# Design review: a minibinder for a Pseudomonas PAAR domain-containing protein

The target is a PAAR domain-containing protein from Pseudomonas, and the sequence used may represent just one of its domains.

Target sequence: MNAPPLPLYTNEVSPEFLCRLDDSPFTEEQLAGFDNEVMAIIHLQQAYTEEHRPYAIYRVATEGSQTRYGGVIQQAAAPLVFTLDNGQKVTAAQKGDYVVYADGGTAQIITGAGEGDNDLALVGSRLCNGDEIINTLQGSYLLVAREGVSMAEDFLPSIEGAETNE

Starting binder, 75 residues: MSRIVLSEEEREEIRALAERVERVAKRHPGRPSIRRVADIIMERIEEVADNPDGPAEYFPKINRAMDVLDALEER

Predicted starting complex, target first:
């Protein structure tokens, strides 16, 4: 009997998941015990998250991530390693890493989280051949997009002509 | 199921956070608000280390609590 396949994660999440990203780090009992100095700071945090609610997440791609046209990230070079539920270790991918196809062909990852985030490859990163990373083996490390807060200019930049023939 | 095991980077971040929390608390032994927030953060750090509930949810919460501690220290 073979072991079950490892779960694959995408950027699709429920509205409840997005709401929980801003859950208070404190219990109601702890909040009731804080003095006015602490509570004033907590209220400022709450005001920020109310003004800038999460609307999307982007998960970091890894060795074993698959692409839309059937490629797989086989060797990843980012200096970040995840330990999966089964004990397996996988390395995060980054811009410049290669995806390998069944015929032995390759394509290079050309977009990612941006220089400020170590050019980590993400679910949604594009390859030089127009392909796209569609999933990842790790679910925990992600970036959050918030209403009214701009992502970096080099975060998943549009690649003109890659998806359209206009 | 998104039960996960901490990555090496997450373990290093947890250690660094714990050290930072201890340093802040030691700098302010006469401020009970700082002690209380520091103790809560340390308890949460220990829960993450012992409980694989998914670091994605725990790290943002720990970081927001650290922001409170930092703001208290600045006052």
């Amino acid at each position: 009997m073979n072991a079950p396949p490892l779960p694959l994660y995408t950027n699709e999440v429920s509205p409840e998941f997005l709401c929980r990203l801003d859950d208070s780090p404190f219990t109601e009992e702890q909040l009731a015990g804080f003095d006015n100095e602490v509570m004033a700071i907590i209220h400022l945090q709450q005001a920020y998250t109310e003004e800038h609610r999460p609307y999307a997440i982007y998960r970091v791609a890894t060795e074993g991530s698959q692409t839309r046209y059937g490629g797989v990230i086989q060797q990843a070079a980012a200096p970040l390693v995840f330990t999966l539920d089964n004990g397996q270790k996988v390395t995060a991918a980054q811009k410049g890493d290669y995806v390998v196809y069944a015929d032995g062909g390759t394509a290079q990852i050309i977009t990612g989280a941006g220089e400020g985030d170590n050019d980590l490859a993400l679910v949604g990163s594009r390859l030089c051949n127009g392909d796209e990373i569609i999933n990842t083996l790790q679910g925990s490390y992600l970036l959050v997009a918030r209403e009214g807060v701009s992502m970096a200019e080099d975060f998943l930049p549009s690649i003109e002509g890659a998806e359209t023939n206009e | 199921m998104s039960r996960i095991v901490l990555s090496e980077e997450e373990r290093e971040e947890i250690r660094a956070l714990a050290e930072r929390v201890e340093r802040v608390a030691k700098r302010h032994p006469g401020r009970p608000s700082i002690r209380r927030v520091a103790d809560i953060i340390m308890e949460r750090i220990e829960e993450v280390a012992d409980n694989p509930d998914g670091p994605a949810e725990y790290f943002p919460k720990i970081n927001r609590a650290m922001d409170v501690l930092d703001a208290l220290e600045e006052r």

The site combines a helical surface bearing the target's F26, F34, V38 and I41, the neighboring stretch from R20 to P25, and a flank around T83 and S140. Binder helices 2 and 3 cover the first two regions, while the binder's N-terminal segment and the start of helix 3 meet the flank. All structures here are predicted, and every change in binding is a model's estimate rather than a measurement.

Each variant is built on the current lead, meaning the best design so far. Replacements are always in the binder.

## Helices 2 and 3 at the hydrophobic surface

With P55L/A56T/L72W in place, predicted binding is far weaker than for the starting design. The model cannot place this variant reliably, so its contacts are unknown. In the lead, binder P55 and A56 lie near target S140, and binder L72 nestles against target E37, V38 and I41. Tryptophan may be too bulky there, though any of the replacements could contribute.

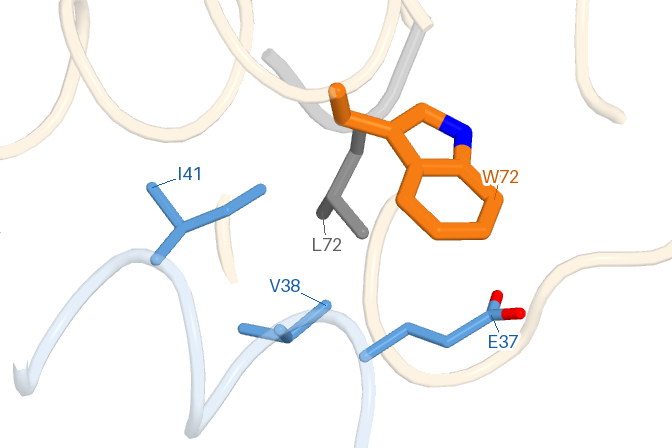
L72W beside target E37, V38 and I41, with the old side chain gray, the new one orange and target residues blue. Each close-up shows one of several predicted models, with close polar atoms joined by dashes; a bond that most other predictions lack is treated as absent in the text.

As a result of V37M/A56S, predicted affinity is neither gained nor lost. On helix 2, methionine keeps valine's contact with target F34 and exchanges V38 for F26, apparently an even hydrophobic trade. Serine meets target S140 as alanine does. The lead is unchanged.

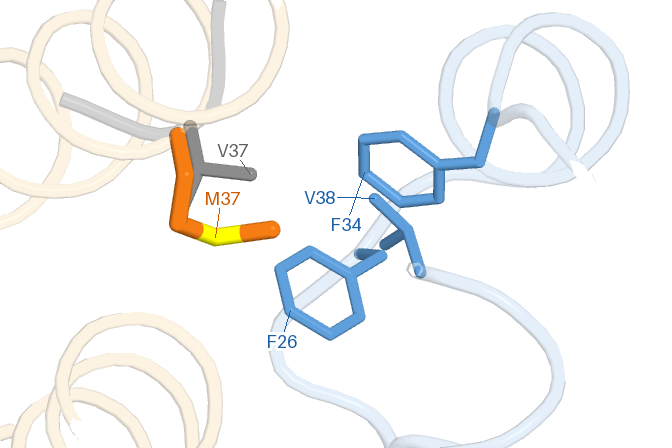
V37M with target F26, F34 and V38.

For this binder, V37I/I40L is modelled as binding-neutral. Isoleucine retains target F34 and V38 and also reaches F26, while leucine at 40 keeps target F26, Q30 and F34. Binder V68 loses its contact with F26, which may offset the addition. This patch seems to accept similar aliphatic side chains without rewarding them.

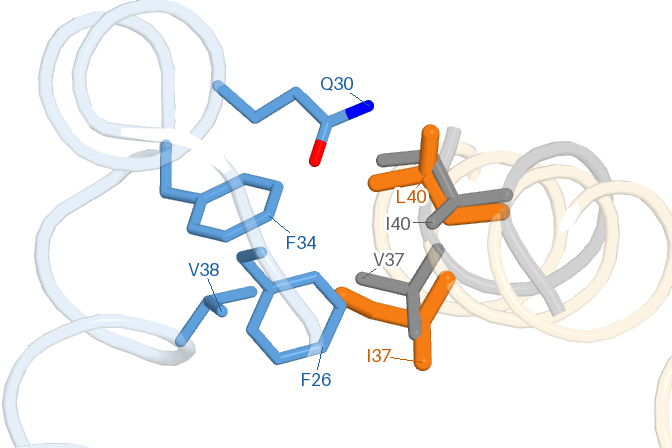
V37I and I40L with target F26, Q30, F34 and V38.

Versus the current lead, the A65M/L72W variant is predicted to be the much weaker binder. Again no dependable pose emerges. The recurrence of L72W casts suspicion on it, but binder A65 sits against target P25 and F26, where methionine could also crowd the interface.

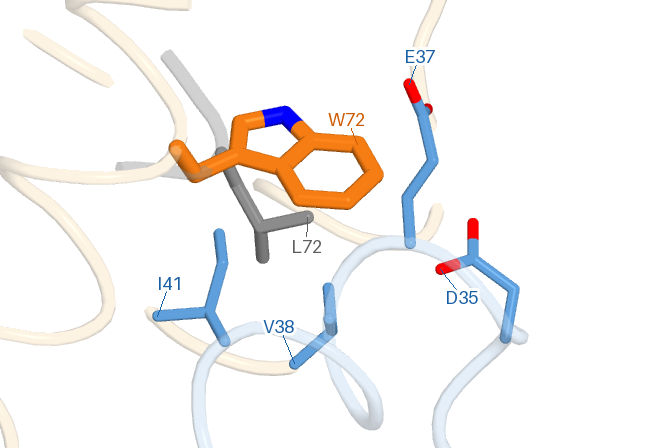
L72W with target D35, E37, V38 and I41.

## The N-terminal segment and the ends of helix 3

With R3G/V5H in place, computed binding is about the same as for the lead. Glycine gives up arginine's marginal contact with target D85, and histidine only grazes target T83, against which valine rests. These loop contacts appear to contribute little.

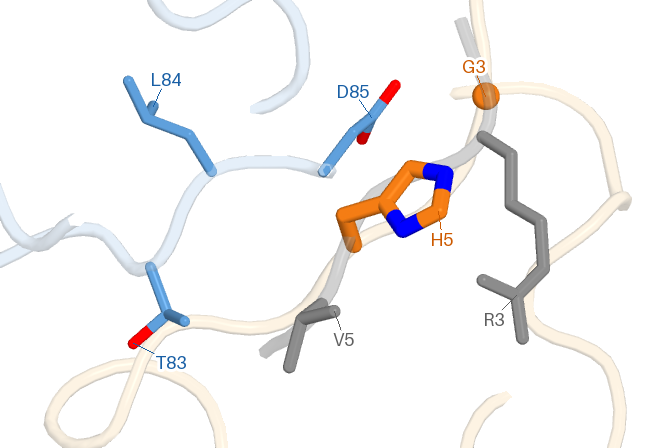
R3G and V5H near target T83, L84 and D85.

L6T/S7F/R36Q leaves predicted affinity essentially unchanged, although the binder shifts on the target. Binder T6 now meets target Y141, and binder I4 gains Y141 and L143. The new phenylalanine merely brushes target F82 and S140. Glutamine at 36 keeps target F34 and hydrogen-bonds to the G33 backbone. The added contacts bring no net benefit, and the starting design remains the lead.

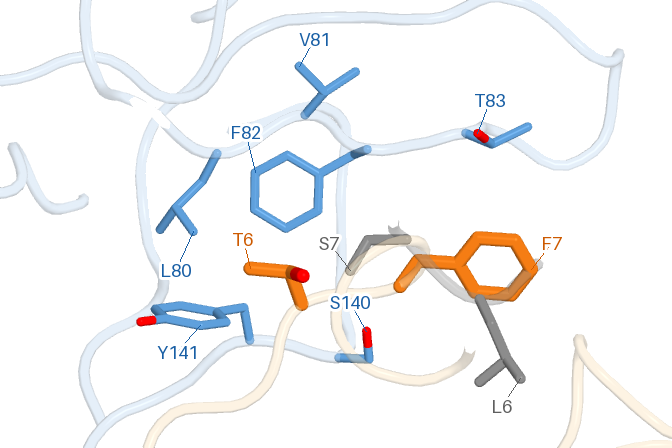
L6T and S7F near target L80, V81, F82, T83, S140 and Y141.

M1W/A56T/V68A hinders binding in the model. Tryptophan finds no lasting partner, and threonine keeps target S140 while adding G139. The clearest loss is at binder position 68, where valine lies against target F26 and I41 but alanine only skims I41 and Q45. A gap in the hydrophobic interface is a plausible cause, though V68A is not tested alone.

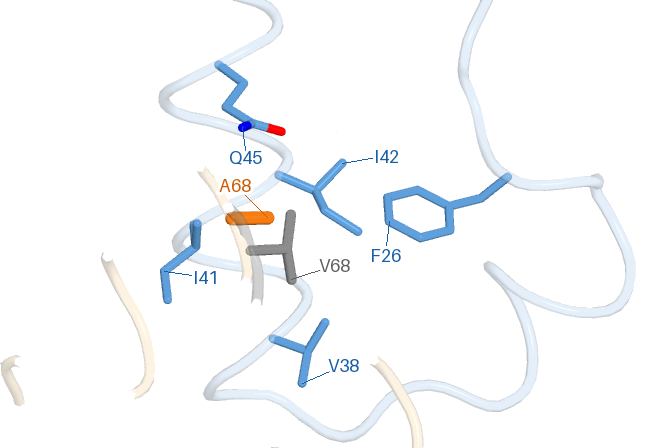
V68A with target F26, V38, I41, I42 and Q45.

The I4G/A56P variant is predicted to bind as well as the lead. Glycine loses isoleucine's contact with target S140, while proline preserves alanine's, and the first turn of a helix often tolerates proline. Binder E8 gains a salt bridge to target K89, and binder R44 loses its hydrogen bond to the target's P25 backbone. These changes may cancel.

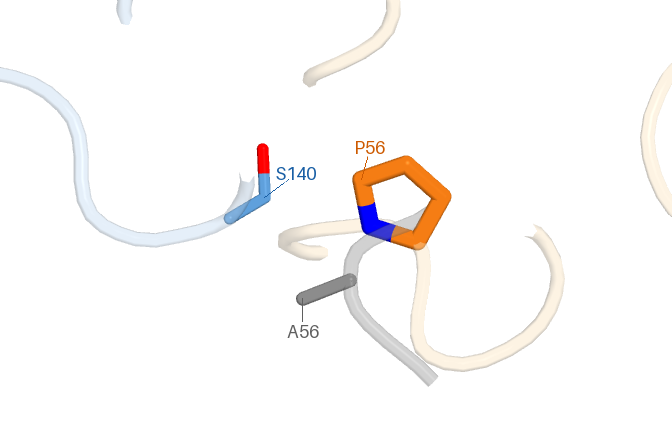
A56P beside target S140, with the old binder laid onto the new pose.

With E9D/R75A in place, modelled binding again matches the lead. The shorter aspartate still reaches target L80. At the binder's C-terminus, alanine gives up arginine's contact with target I41 and only grazes E37, suggesting that this last residue is dispensable. Neither replacement is kept.

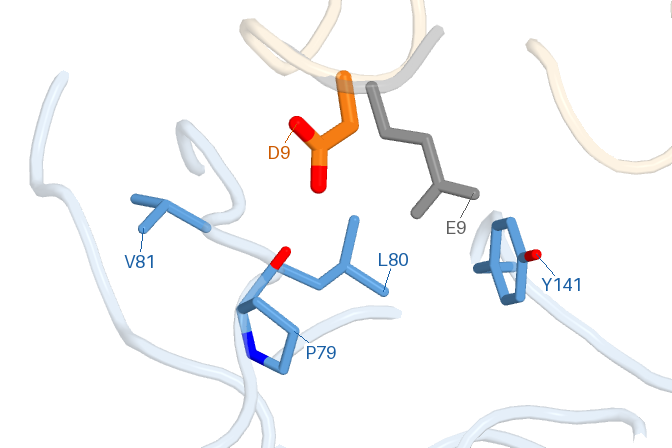
E9D with target P79, L80, V81 and Y141.

## Helix 3 along the target's F17 to P25 stretch

As a result of M1S/R3G/P60N, predicted affinity rises, and this variant becomes the lead. The N-terminal replacements remove only faint contacts with target D85. Binder P60 has no consistent partner, whereas asparagine hydrogen-bonds to the backbone of target L21, and binder R64 gains a bond to the target's D22 backbone. Asparagine supplies a donor that proline lacks, and removing a mid-helix proline may also steady helix 3. P60N is thus the likeliest contributor, although it is not isolated.

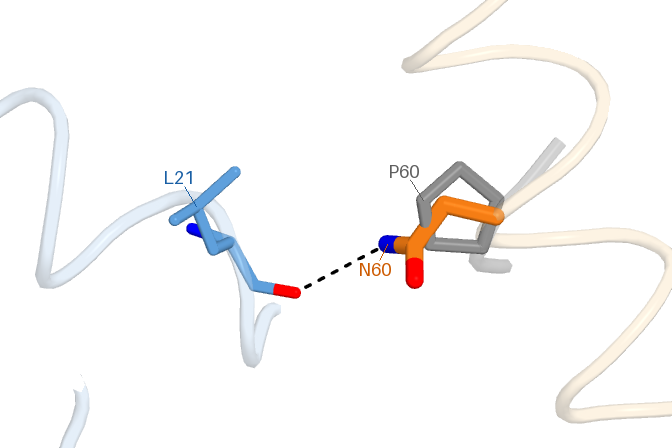
P60N beside target L21.

E8N/E57I helps binding in the model, and both replacements are carried forward. Binder N8 makes only a glancing contact with target T83. Binder E57, salt-bridged to target R20 in the starting design, has no stable contact in the current lead. Isoleucine there settles against target F17, R20 and L21. A nonpolar side chain suits the ring, the leucine and the arginine's aliphatic stem, which may explain the pair's gain.

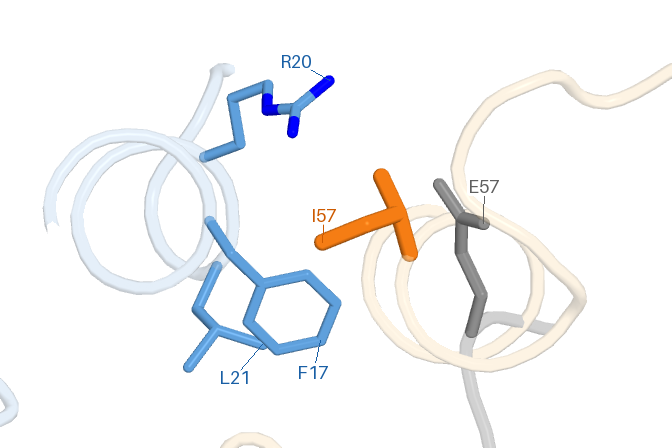
E57I with target F17, R20 and L21.

Versus the current lead, E10Q/R64M is predicted to be an equally good binder and is not adopted. Methionine loses arginine's side-chain hydrogen bonds to target Q45 and the D22 and D23 backbone. It still lies against target D22, P25 and Q45, and its own backbone still bonds to Q45. Binder Q10 adds a hydrogen bond to target S140. Either that compensates, or a long, well-fitted side chain supplies much of what position 64 needs.

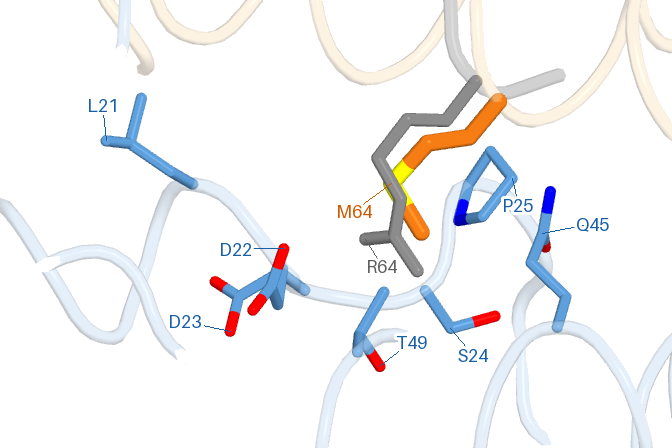
R64M with the target's L21 to P25 stretch, Q45 and T49.

## The rim of the site and the S140 loop

With L6I/R36K/D67S in place, computed binding stays level, so the lead stands. Binder position 6 remains out of contact. Lysine preserves arginine's hydrogen bond to the target's G33 backbone and its contact with F34. Serine hydrogen-bonds to target Q45, which aspartate hardly reaches, but an exposed bond may gain little over bonding to water.

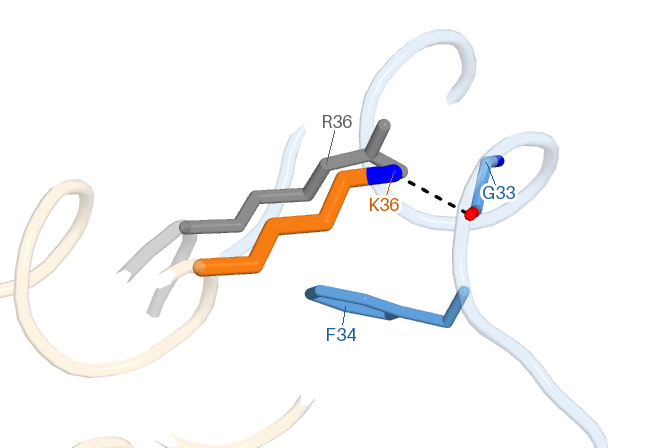
R36K with target G33 and F34.

E10Q/P55V brings a gain in predicted affinity and becomes the lead. Binder Q10 only brushes target S140 this time, and valine contacts S140 as proline does. The larger change is nearby, where binder P52 now rests against target Y9, G139 and S140. Meanwhile binder D53 loses a salt bridge to target R20, and binder I57 loses target L21. Valine may let the start of helix 3 seat better, but its effect cannot be separated from that of E10Q.

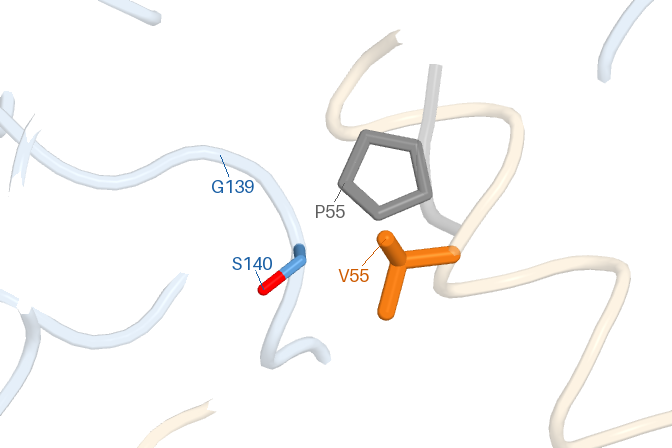
P55V with target G139 and S140.

For this binder, R36K/A56P/D67Q is predicted to hinder binding. Locally, contacts are added: lysine bonds to the target's G33 backbone, proline reaches target F17 and S140 as well as L142, and glutamine bonds to target Q45. However, binder P52 loses target Y9 and G139, and binder R44 loses its hydrogen bond to target Q30. R36K and A56P each appear in earlier neutral variants, so the cost may come from D67Q or from how the combination seats this lead.

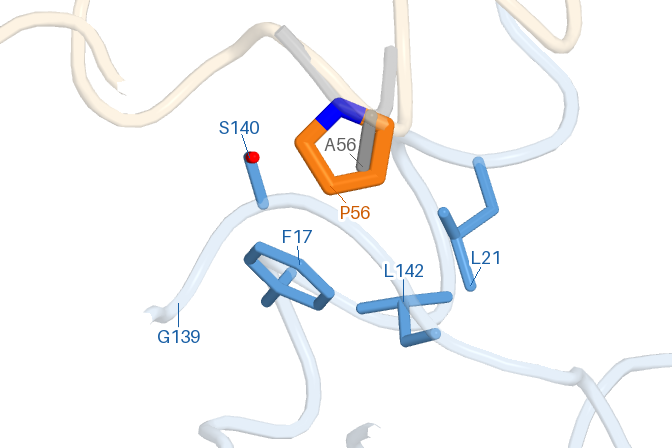
A56P with target F17, L21, G139, S140 and L142.

## The central interface and its polar border

The R31F/R36E/A65I variant is predicted to be far weaker than the lead, with no trustworthy pose. Phenylalanine cannot form binder R31's salt bridge to target E37. Glutamate reverses the charge beside target F34, near the acidic D35 and E37. Isoleucine adds bulk where alanine fits against target P25 and F26. Any of these could be responsible.

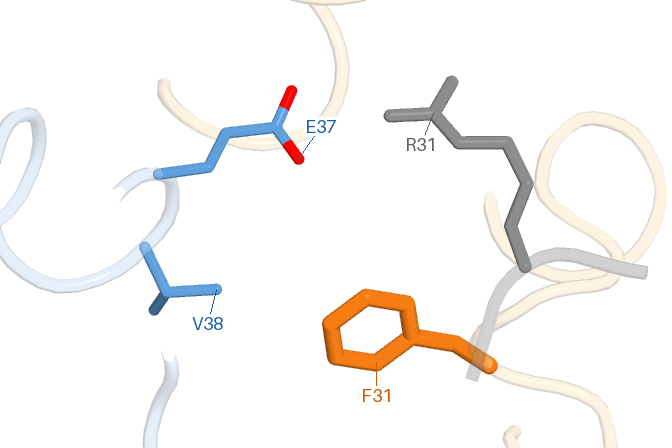
R31F near target E37 and V38, with the variant laid onto the earlier design's pose.

With E43Q/R64H in place, modelled binding is weaker, and the lead is retained. Glutamine loses glutamate's hydrogen bond to target Q30. Histidine exchanges arginine's bonds to the target's D22 and D23 backbone for bonds to the L21 backbone and the D22 side chain. Binder P52 also loses target Y9, G139 and S140. Since methionine at 64 is tolerated in an earlier variant, losing arginine is an incomplete explanation, and the Q30 bond or the seating of helix 3 may matter more.

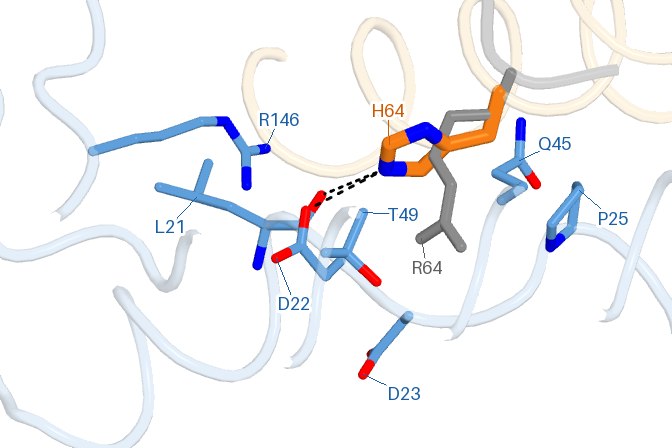
R64H with target L21, D22, D23, P25, Q45 and T49.

## The resulting interface

The best design carries M1S/R3G/E8N/E10Q/P55V/E57I/P60N. It is predicted to bind far better than the start, and its interface is modelled with confidence.

Final binder: SSGIVLSNEQREEIRALAERVERVAKRHPGRPSIRRVADIIMERIEEVADNPDGVAIYFNKINRAMDVLDALEER

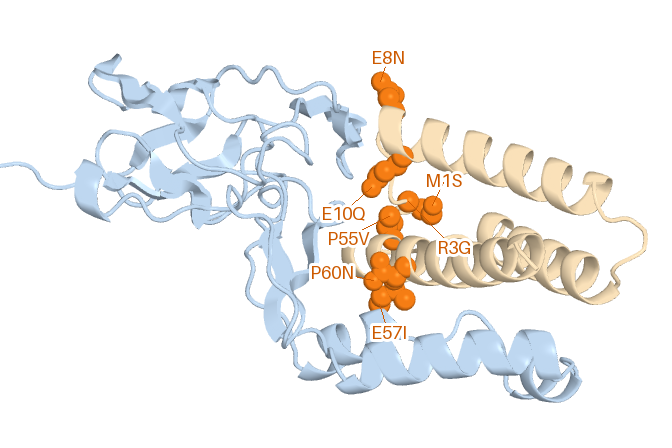
The final complex, with the target pale blue, the binder pale orange and side chains that differ from the start as orange spheres.

The predictions favor medium-sized aliphatic side chains at binder positions 37, 40, 68 and 72, covering target F26, F34, V38 and I41, with a small alanine at 65 against target P25 and F26. Along the target's F17 to P25 stretch, they favor a hydrophobic residue at binder 57, a hydrogen-bond donor such as asparagine at 60, and a long side chain such as arginine at 64. The best design also keeps binder R31 paired with target E37, binder E43 and R44 bonded to target Q30, and binder P52 seated at the target's S140 loop, with valine nearby at 55.

On the evidence of combined replacements, the predictions argue against enlarging binder 65 or 72, shrinking 68, and removing positive charge from both 31 and 36 near target E37. The binder's N-terminal loop tolerates many changes, and extra contacts at the rim do not by themselves promise better predicted binding.